The target was precorrin-2 dehydrogenase from Cetobacterium: MESKKSFFPLFIDLTNKSCLVVGGGNIAARKIKSLVDYGARVIVIAPFILPEILELDVEIEKRDFKAGDIKDKFLVVAATNDEKLNEMIVDLCEDNNILVNNITSKVYMSARFTAHIDSDDYQIAISAKGNPRESVKLKKELIEYLKNRKD

The starting design was a 71-residue minibinder: QFDFTKEDIAEMFDENIEEAAEEIRKALKNPKSKDVVKDLLEEILEADDNEFDGAMKEIVQEILEEFEKQQ

A model of the two together, with the target as the first chain:
Amino acid sequence: MESKKSFFPLFIDLTNKSCLVVGGGNIAARKIKSLVDYGARVIVIAPFILPEILELDVEIEKRDFKAGDIKDKFLVVAATNDEKLNEMIVDLCEDNNILVNNITSKVYMSARFTAHIDSDDYQIAISAKGNPRESVKLKKELIEYLKNRKD
Amino acid sequence: QFDFTKEDIAEMFDENIEEAAEEIRKALKNPKSKDVVKDLLEEILEADDNEFDGAMKEIVQEILEEFEKQQ
């Protein structure tokens, strides 16, 4: 199925925004760490949670997700291995105007993570419109360009 | 050519699992990159679990099994 969905590019201030991550594996851990680094208040809900997540500045609930968990959340990350559960989380968030990412879909989400470069002088977000191979390739090329740049 | 490391593959998965898997499958269908990609995926399966989680390894395993059936 071809999608023509475009994601509007924004830089969002996550400072003290309540963010829910549903999932406790390594992909969840990487997203949690990034959200915490950008100042979000992160709540993690999963029946199993990797030890490294327990060391982060997050709230932990070791249990299954419940529909009411999305209440008052600014952003929800559906980061489970269960595609149907992730889709249900997206549906709940869309019905309640909550931003939602879904790790098991190409376009069934309202917020998309990007490759990015964050340096002293600039912040660059990179989207290859559904092609993470090209996103990573361009990121590597830009890093080299910026490293070798002279004024 | 396919000039990616294991860490680059992990970053692709961090962005989106389904899209990363699709790009890897495309790279395996390309005669110029298939051997390099196959070796890289095998390296991922052998890697420390701190770097690649079970969900990523399961998907990589599925991709390799699909590829090997078509040889």

The site on the target took in a helical stretch from Asn26 to Ser34, another from Pro132 to Lys140, and mostly loop residues between Ile103 and Ala115. It was rich in lysine and arginine. All structures and binding effects here were model predictions, not experimental findings. A script changed the binder, building each variant on the best design so far, the incumbent. The first incumbent had no reliably modelled placement on the target.

## Variant 1

Glu18 to Asp and Glu22 to Asp in helix 2, with Met56 to Glu in helix 4, were predicted to preserve affinity. The first two shortened acidic side chains and the third added a charge, but the binder still found no dependable position.

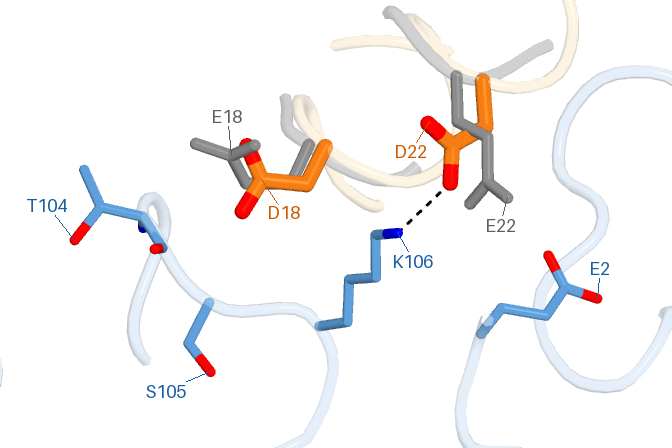
Glu18 to Asp and Glu22 to Asp with target Thr104, Ser105 and Lys106, showing old side chains in gray, new ones in orange and target residues in blue. These views use one predicted model apiece and draw its polar contacts as dashes; only those that persist from model to model count as bonds in the text.

## Variant 2

In silico, Met12 to Trp in helix 1, Glu23 to Leu in helix 2 and Met56 to Glu left affinity on par with the incumbent's. The larger aromatic and the new leucine brought no settled interface.

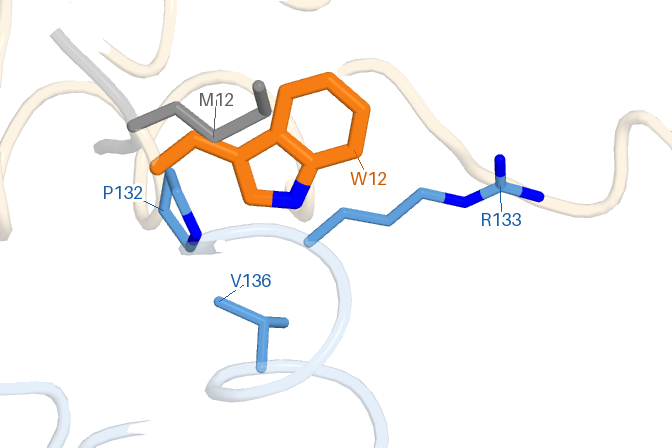
Met12 to Trp with target Pro132, Arg133 and Val136.

## Variant 3

With Phe4 to Tyr in the opening loop and Glu15 to Asn in helix 1, the interface was predicted to bind worse. Neither design docked convincingly, so contacts could not explain the decline.

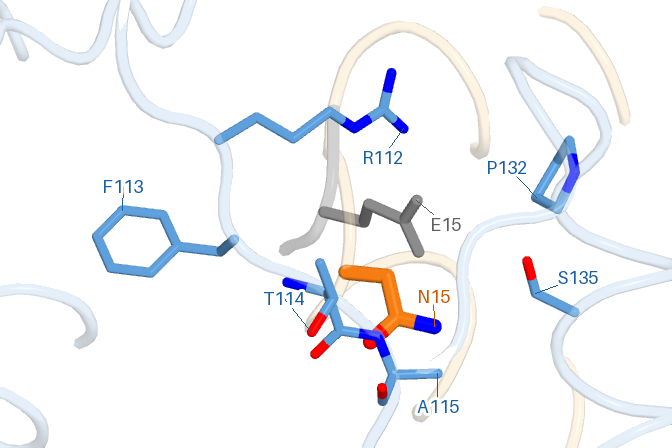
Glu15 to Asn with target Arg112 to Ala115, Pro132 and Ser135.

## Variant 4

Asn16 to Ser, in the loop after helix 1, was a probable wash in the model. One small polar residue replaced another, and the placement stayed uncertain.

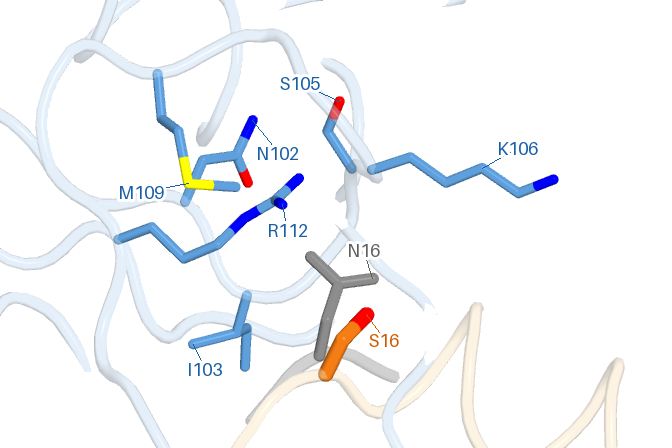
Asn16 to Ser with target Ile103, Ser105, Lys106 and Arg112.

## Variant 5

With Glu23 to Asn in helix 2 and Ser33 to Asp in helix 3, one would expect tighter binding than the incumbent's. A well-defined complex appeared for the first time. Asn23 lay against the target's Arg133 and hydrogen-bonded to its backbone, while Asp33 formed a salt bridge with the same arginine. Together they may have anchored the binder, and both were carried forward.

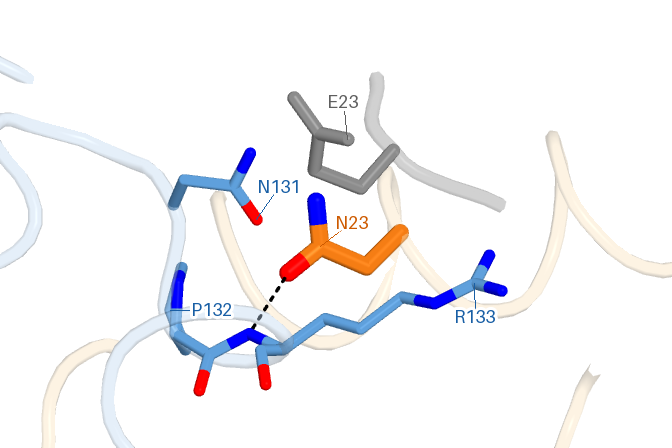
Glu23 to Asn with target Asn131, Pro132 and Arg133.

## Variant 6

Asp14 to Pro in helix 1 and Glu22 to Gln were predicted to lower affinity sharply. The two acids had formed salt bridges with the target's Arg30 and Lys106, respectively, and the variant no longer docked reliably. Losing those charges may have contributed, as may proline's tendency to disrupt helices.

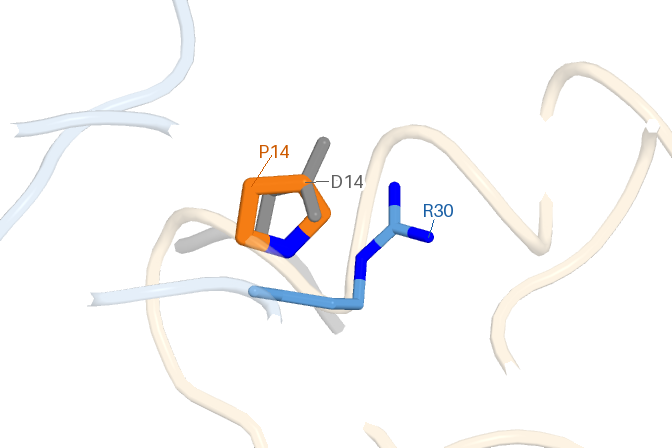
Asp14 to Pro with target Arg30, the variant laid onto the earlier design's pose.

## Variant 7

In silico, Ala10 to Trp in helix 1 improved affinity over the incumbent. Alanine had only grazed the target's Arg30, whereas tryptophan rested against Asn26, Ile27 and Arg30, probably covering surface that a methyl group could not reach.

Elsewhere, the binder's Glu7 gained a salt bridge to target Arg30, Asp14 packed against that arginine, and Asn16 hydrogen-bonded to the backbone of target Lys106. The binder's Ala55 lost contact with target Asn26. This variant became the incumbent.

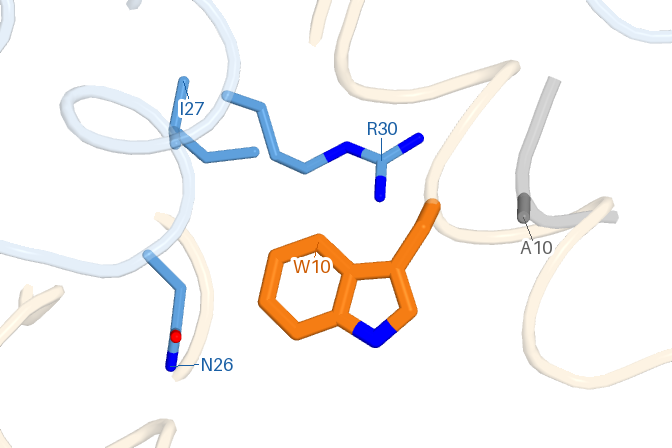
Ala10 to Trp with target Asn26, Ile27 and Arg30.

## Variant 8

With Glu19 to Arg in helix 2 and Asp49 to Glu in a loop, the interface was predicted to bind far worse. Glu19 had nestled against the target's Lys106, Gly130 and Pro132 and formed a salt bridge with Arg112, while Asp49 only brushed the target. The variant had no dependable placement. Reversing a charge beside two basic residues was the likelier cause.

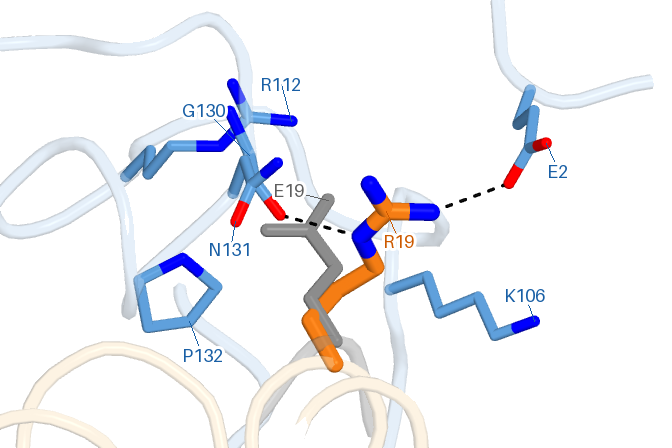
Glu19 to Arg with target Lys106, Arg112, Gly130 and Pro132.

## Variant 9

Asn50 to Lys, in a loop, was a probable impairment in the model. Neither side chain touched the target consistently, so the cause was unclear. Elsewhere, the binder lost Glu7's salt bridge to target Arg30, Asn16's hydrogen bond to target Lys106 and Asn23's packing against target Asn131.

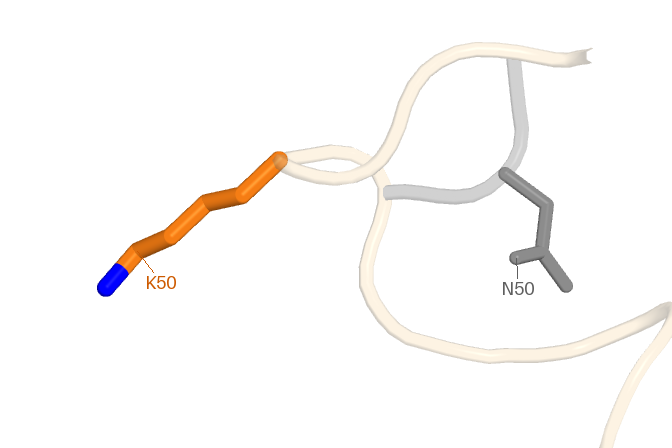
Asn50 to Lys, the old binder laid onto the new pose, with no target residue close enough to draw.

## Variant 10

With Asp14 to Tyr, Glu22 to Asp and the helix 2 change Lys26 to Glu, one would expect a tighter grip on the target. Tyr14 gave up aspartate's salt bridge to target Arg30 but kept the packing there and the backbone hydrogen bond to Lys31. It also spread against the target's Lys31 and Phe113, plausibly because a ring suits long, partly nonpolar side chains.

Asp22 preserved the salt bridge to target Lys106, binder position 26 made no lasting contact either way, and Asp33 lost its bridge to target Arg133. All three changes were kept, though none could be credited alone.

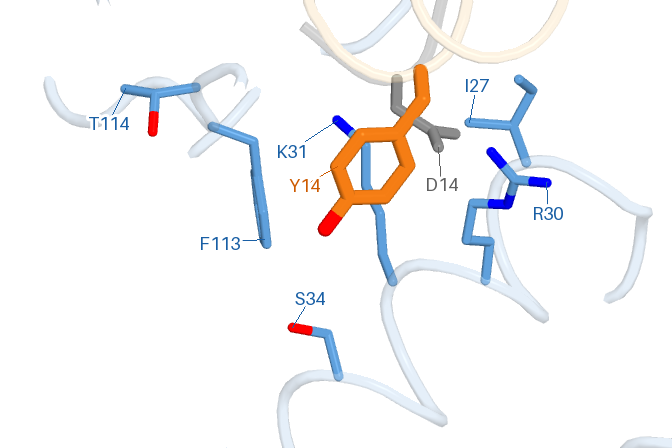
Asp14 to Tyr with target Ile27, Arg30, Lys31 and Phe113.

## Variant 11

Glu11 to Lys in helix 1 and Asp49 to Asn were predicted to lower affinity greatly. Glu11 had lain against the target's Val136 and formed a salt bridge with Lys139, whereas Asp49 had only skimmed target Asn26. The complex became uncertain, perhaps because lysine would now face lysine.

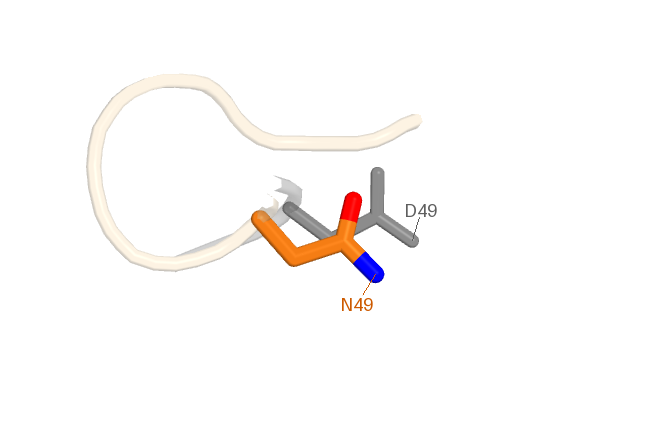
Asp49 to Asn, the variant laid onto the earlier design's pose, with no target residue close enough to draw.

## Variant 12

In silico, Glu15 to Phe and the helix 2 change Ala20 to Ile sent affinity far below the incumbent's. Glu15 had formed a salt bridge with the target's Arg112, hydrogen-bonded to Ser135 and packed against Thr114 and Pro132. Ala20 had touched that proline too. No reliable placement survived, and either larger side chain may have crowded the spot.

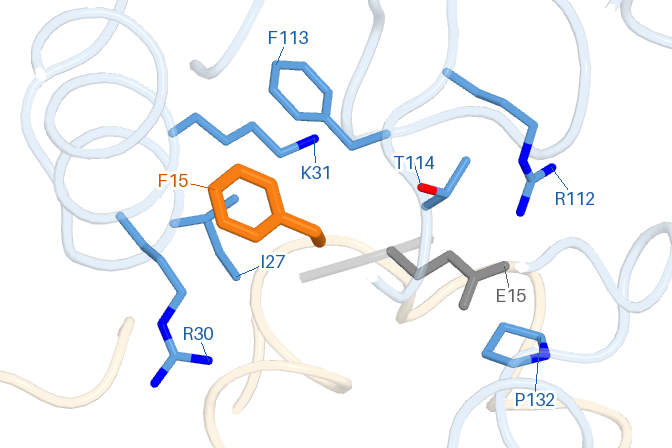
Glu15 to Phe with target Arg112, Phe113, Thr114 and Pro132, the variant laid onto the earlier design's pose.

## Variant 13

With Phe2 to Tyr in the opening loop and Glu15 to Lys, the interface was predicted to bind much worse. Phe2 had rested on the target's Arg133, and the variant could not be placed with confidence. A positive charge where glutamate had paired with target Arg112 seemed more disruptive than an added hydroxyl, though the two were not separated.

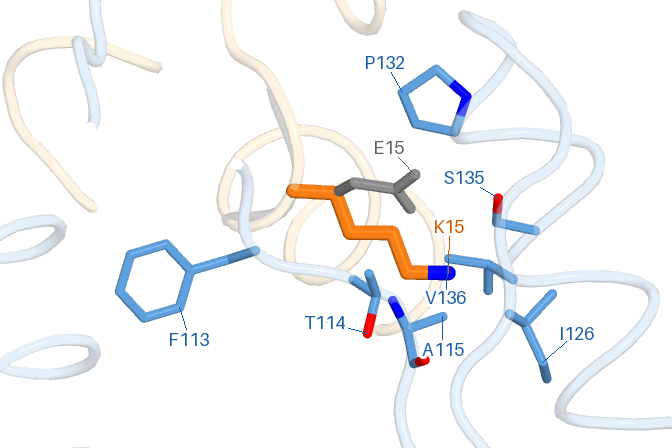
Glu15 to Lys with target Thr114, Ala115, Pro132 and Ser135, the variant laid onto the earlier design's pose.

## Variant 14

Glu11 to Asn with Glu18 to Trp was a probable severe impairment in the model. Asn11 lost the salt bridge to the target's Lys139 and scarcely reached Val136. Glu18 had lain along target Thr104, Ser105 and Lys106, but tryptophan met only Thr104. The binder also lost Asp3's backbone hydrogen bond to target Lys140 and Ala20's contact with target Pro132. The thinner interface fitted the outcome.

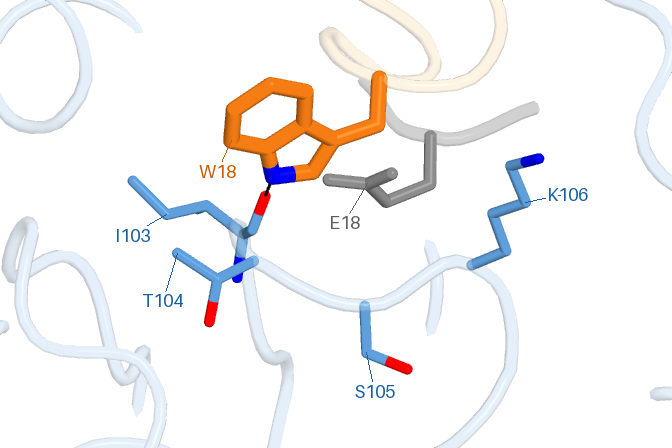
Glu18 to Trp with target Ile103, Thr104, Ser105 and Lys106.

## Variant 15

With Glu15 to Trp and Asn23 to Glu, one would expect far weaker binding. Asn23 had hydrogen-bonded to the target's Asn131 and the backbone of Arg133, and glutamate lacks its amide donor. Tryptophan may also have been too bulky beside target Thr114 and Pro132. Either change could explain why the binder no longer settled on the site.

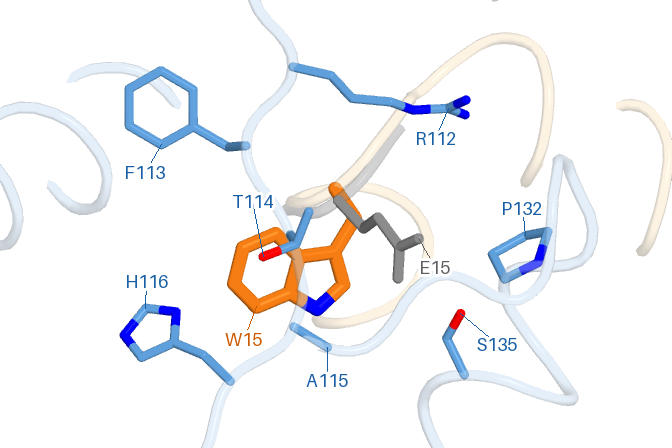
Glu15 to Trp with target Arg112 to His116, Pro132 and Ser135.

## Variant 16

Glu15 to Leu with the loop change Asn30 to Asp was predicted to enhance affinity. Leucine surrendered the salt bridge to the target's Arg112 and the hydrogen bond to Ser135, but kept the packing against Thr114 and Pro132 and added Ala115. A medium-sized nonpolar side chain may have fitted where aromatic, amide and basic ones had not.

Binder position 30 stayed clear of steady contact, though its contribution could not be excluded. The binder also lost Glu7's bridge to target Arg30, Tyr14's contact with target Phe113 and Glu18's with target Thr104. Both changes were kept.

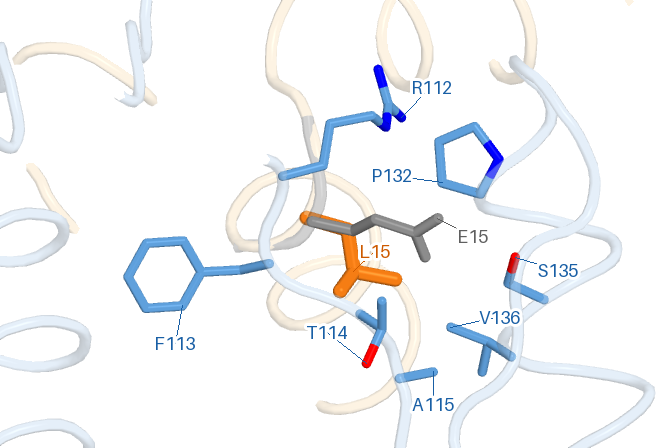
Glu15 to Leu with target Arg112 to Ala115, Pro132, Ser135 and Val136.

## The resulting design

Variant 16 was the best overall, with a confidently modelled interface and far better predicted binding than the start. It carried Ala10 to Trp, Asp14 to Tyr, Glu15 to Leu, Glu22 to Asp, Glu23 to Asn, Lys26 to Glu, Asn30 to Asp and Ser33 to Asp.

Its sequence was: QFDFTKEDIWEMFYLNIEEAADNIREALKDPKDKDVVKDLLEEILEADDNEFDGAMKEIVQEILEEFEKQQ

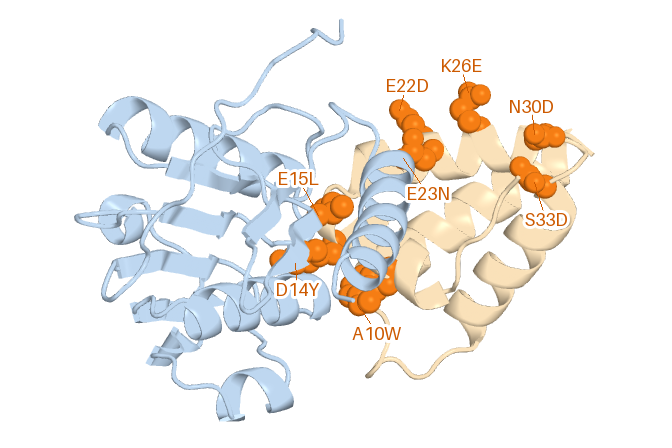
The whole final complex, with the target in pale blue, the binder in pale orange and side chains that differ from the start as orange spheres.

## What this target wants

The predictions favored aromatics at binder positions 10 and 14, against the target's Asn26, Ile27, Arg30 and Lys31, and leucine at 15, against Thr114, Ala115 and Pro132. Only Trp10's benefit was shown by a single change. The binder's Phe2, Phe4 and Met12 supplied further nonpolar packing along the target helix bearing Arg133.

Around that packing, the models favored acids at binder positions 11, 19 and 22, paired with target Lys139, Arg112 and Lys106, respectively. The binder's Asp8 likewise paired with target Lys140. At position 23 they favored asparagine, whose amide reached target Asn131 and the Arg133 backbone.

The predictions argued against positive charge at binder positions 11, 15, 19 and 50, proline at 14, and large aromatics at 15 or 18. Except for position 50, those warnings came from combined changes and remained inferences.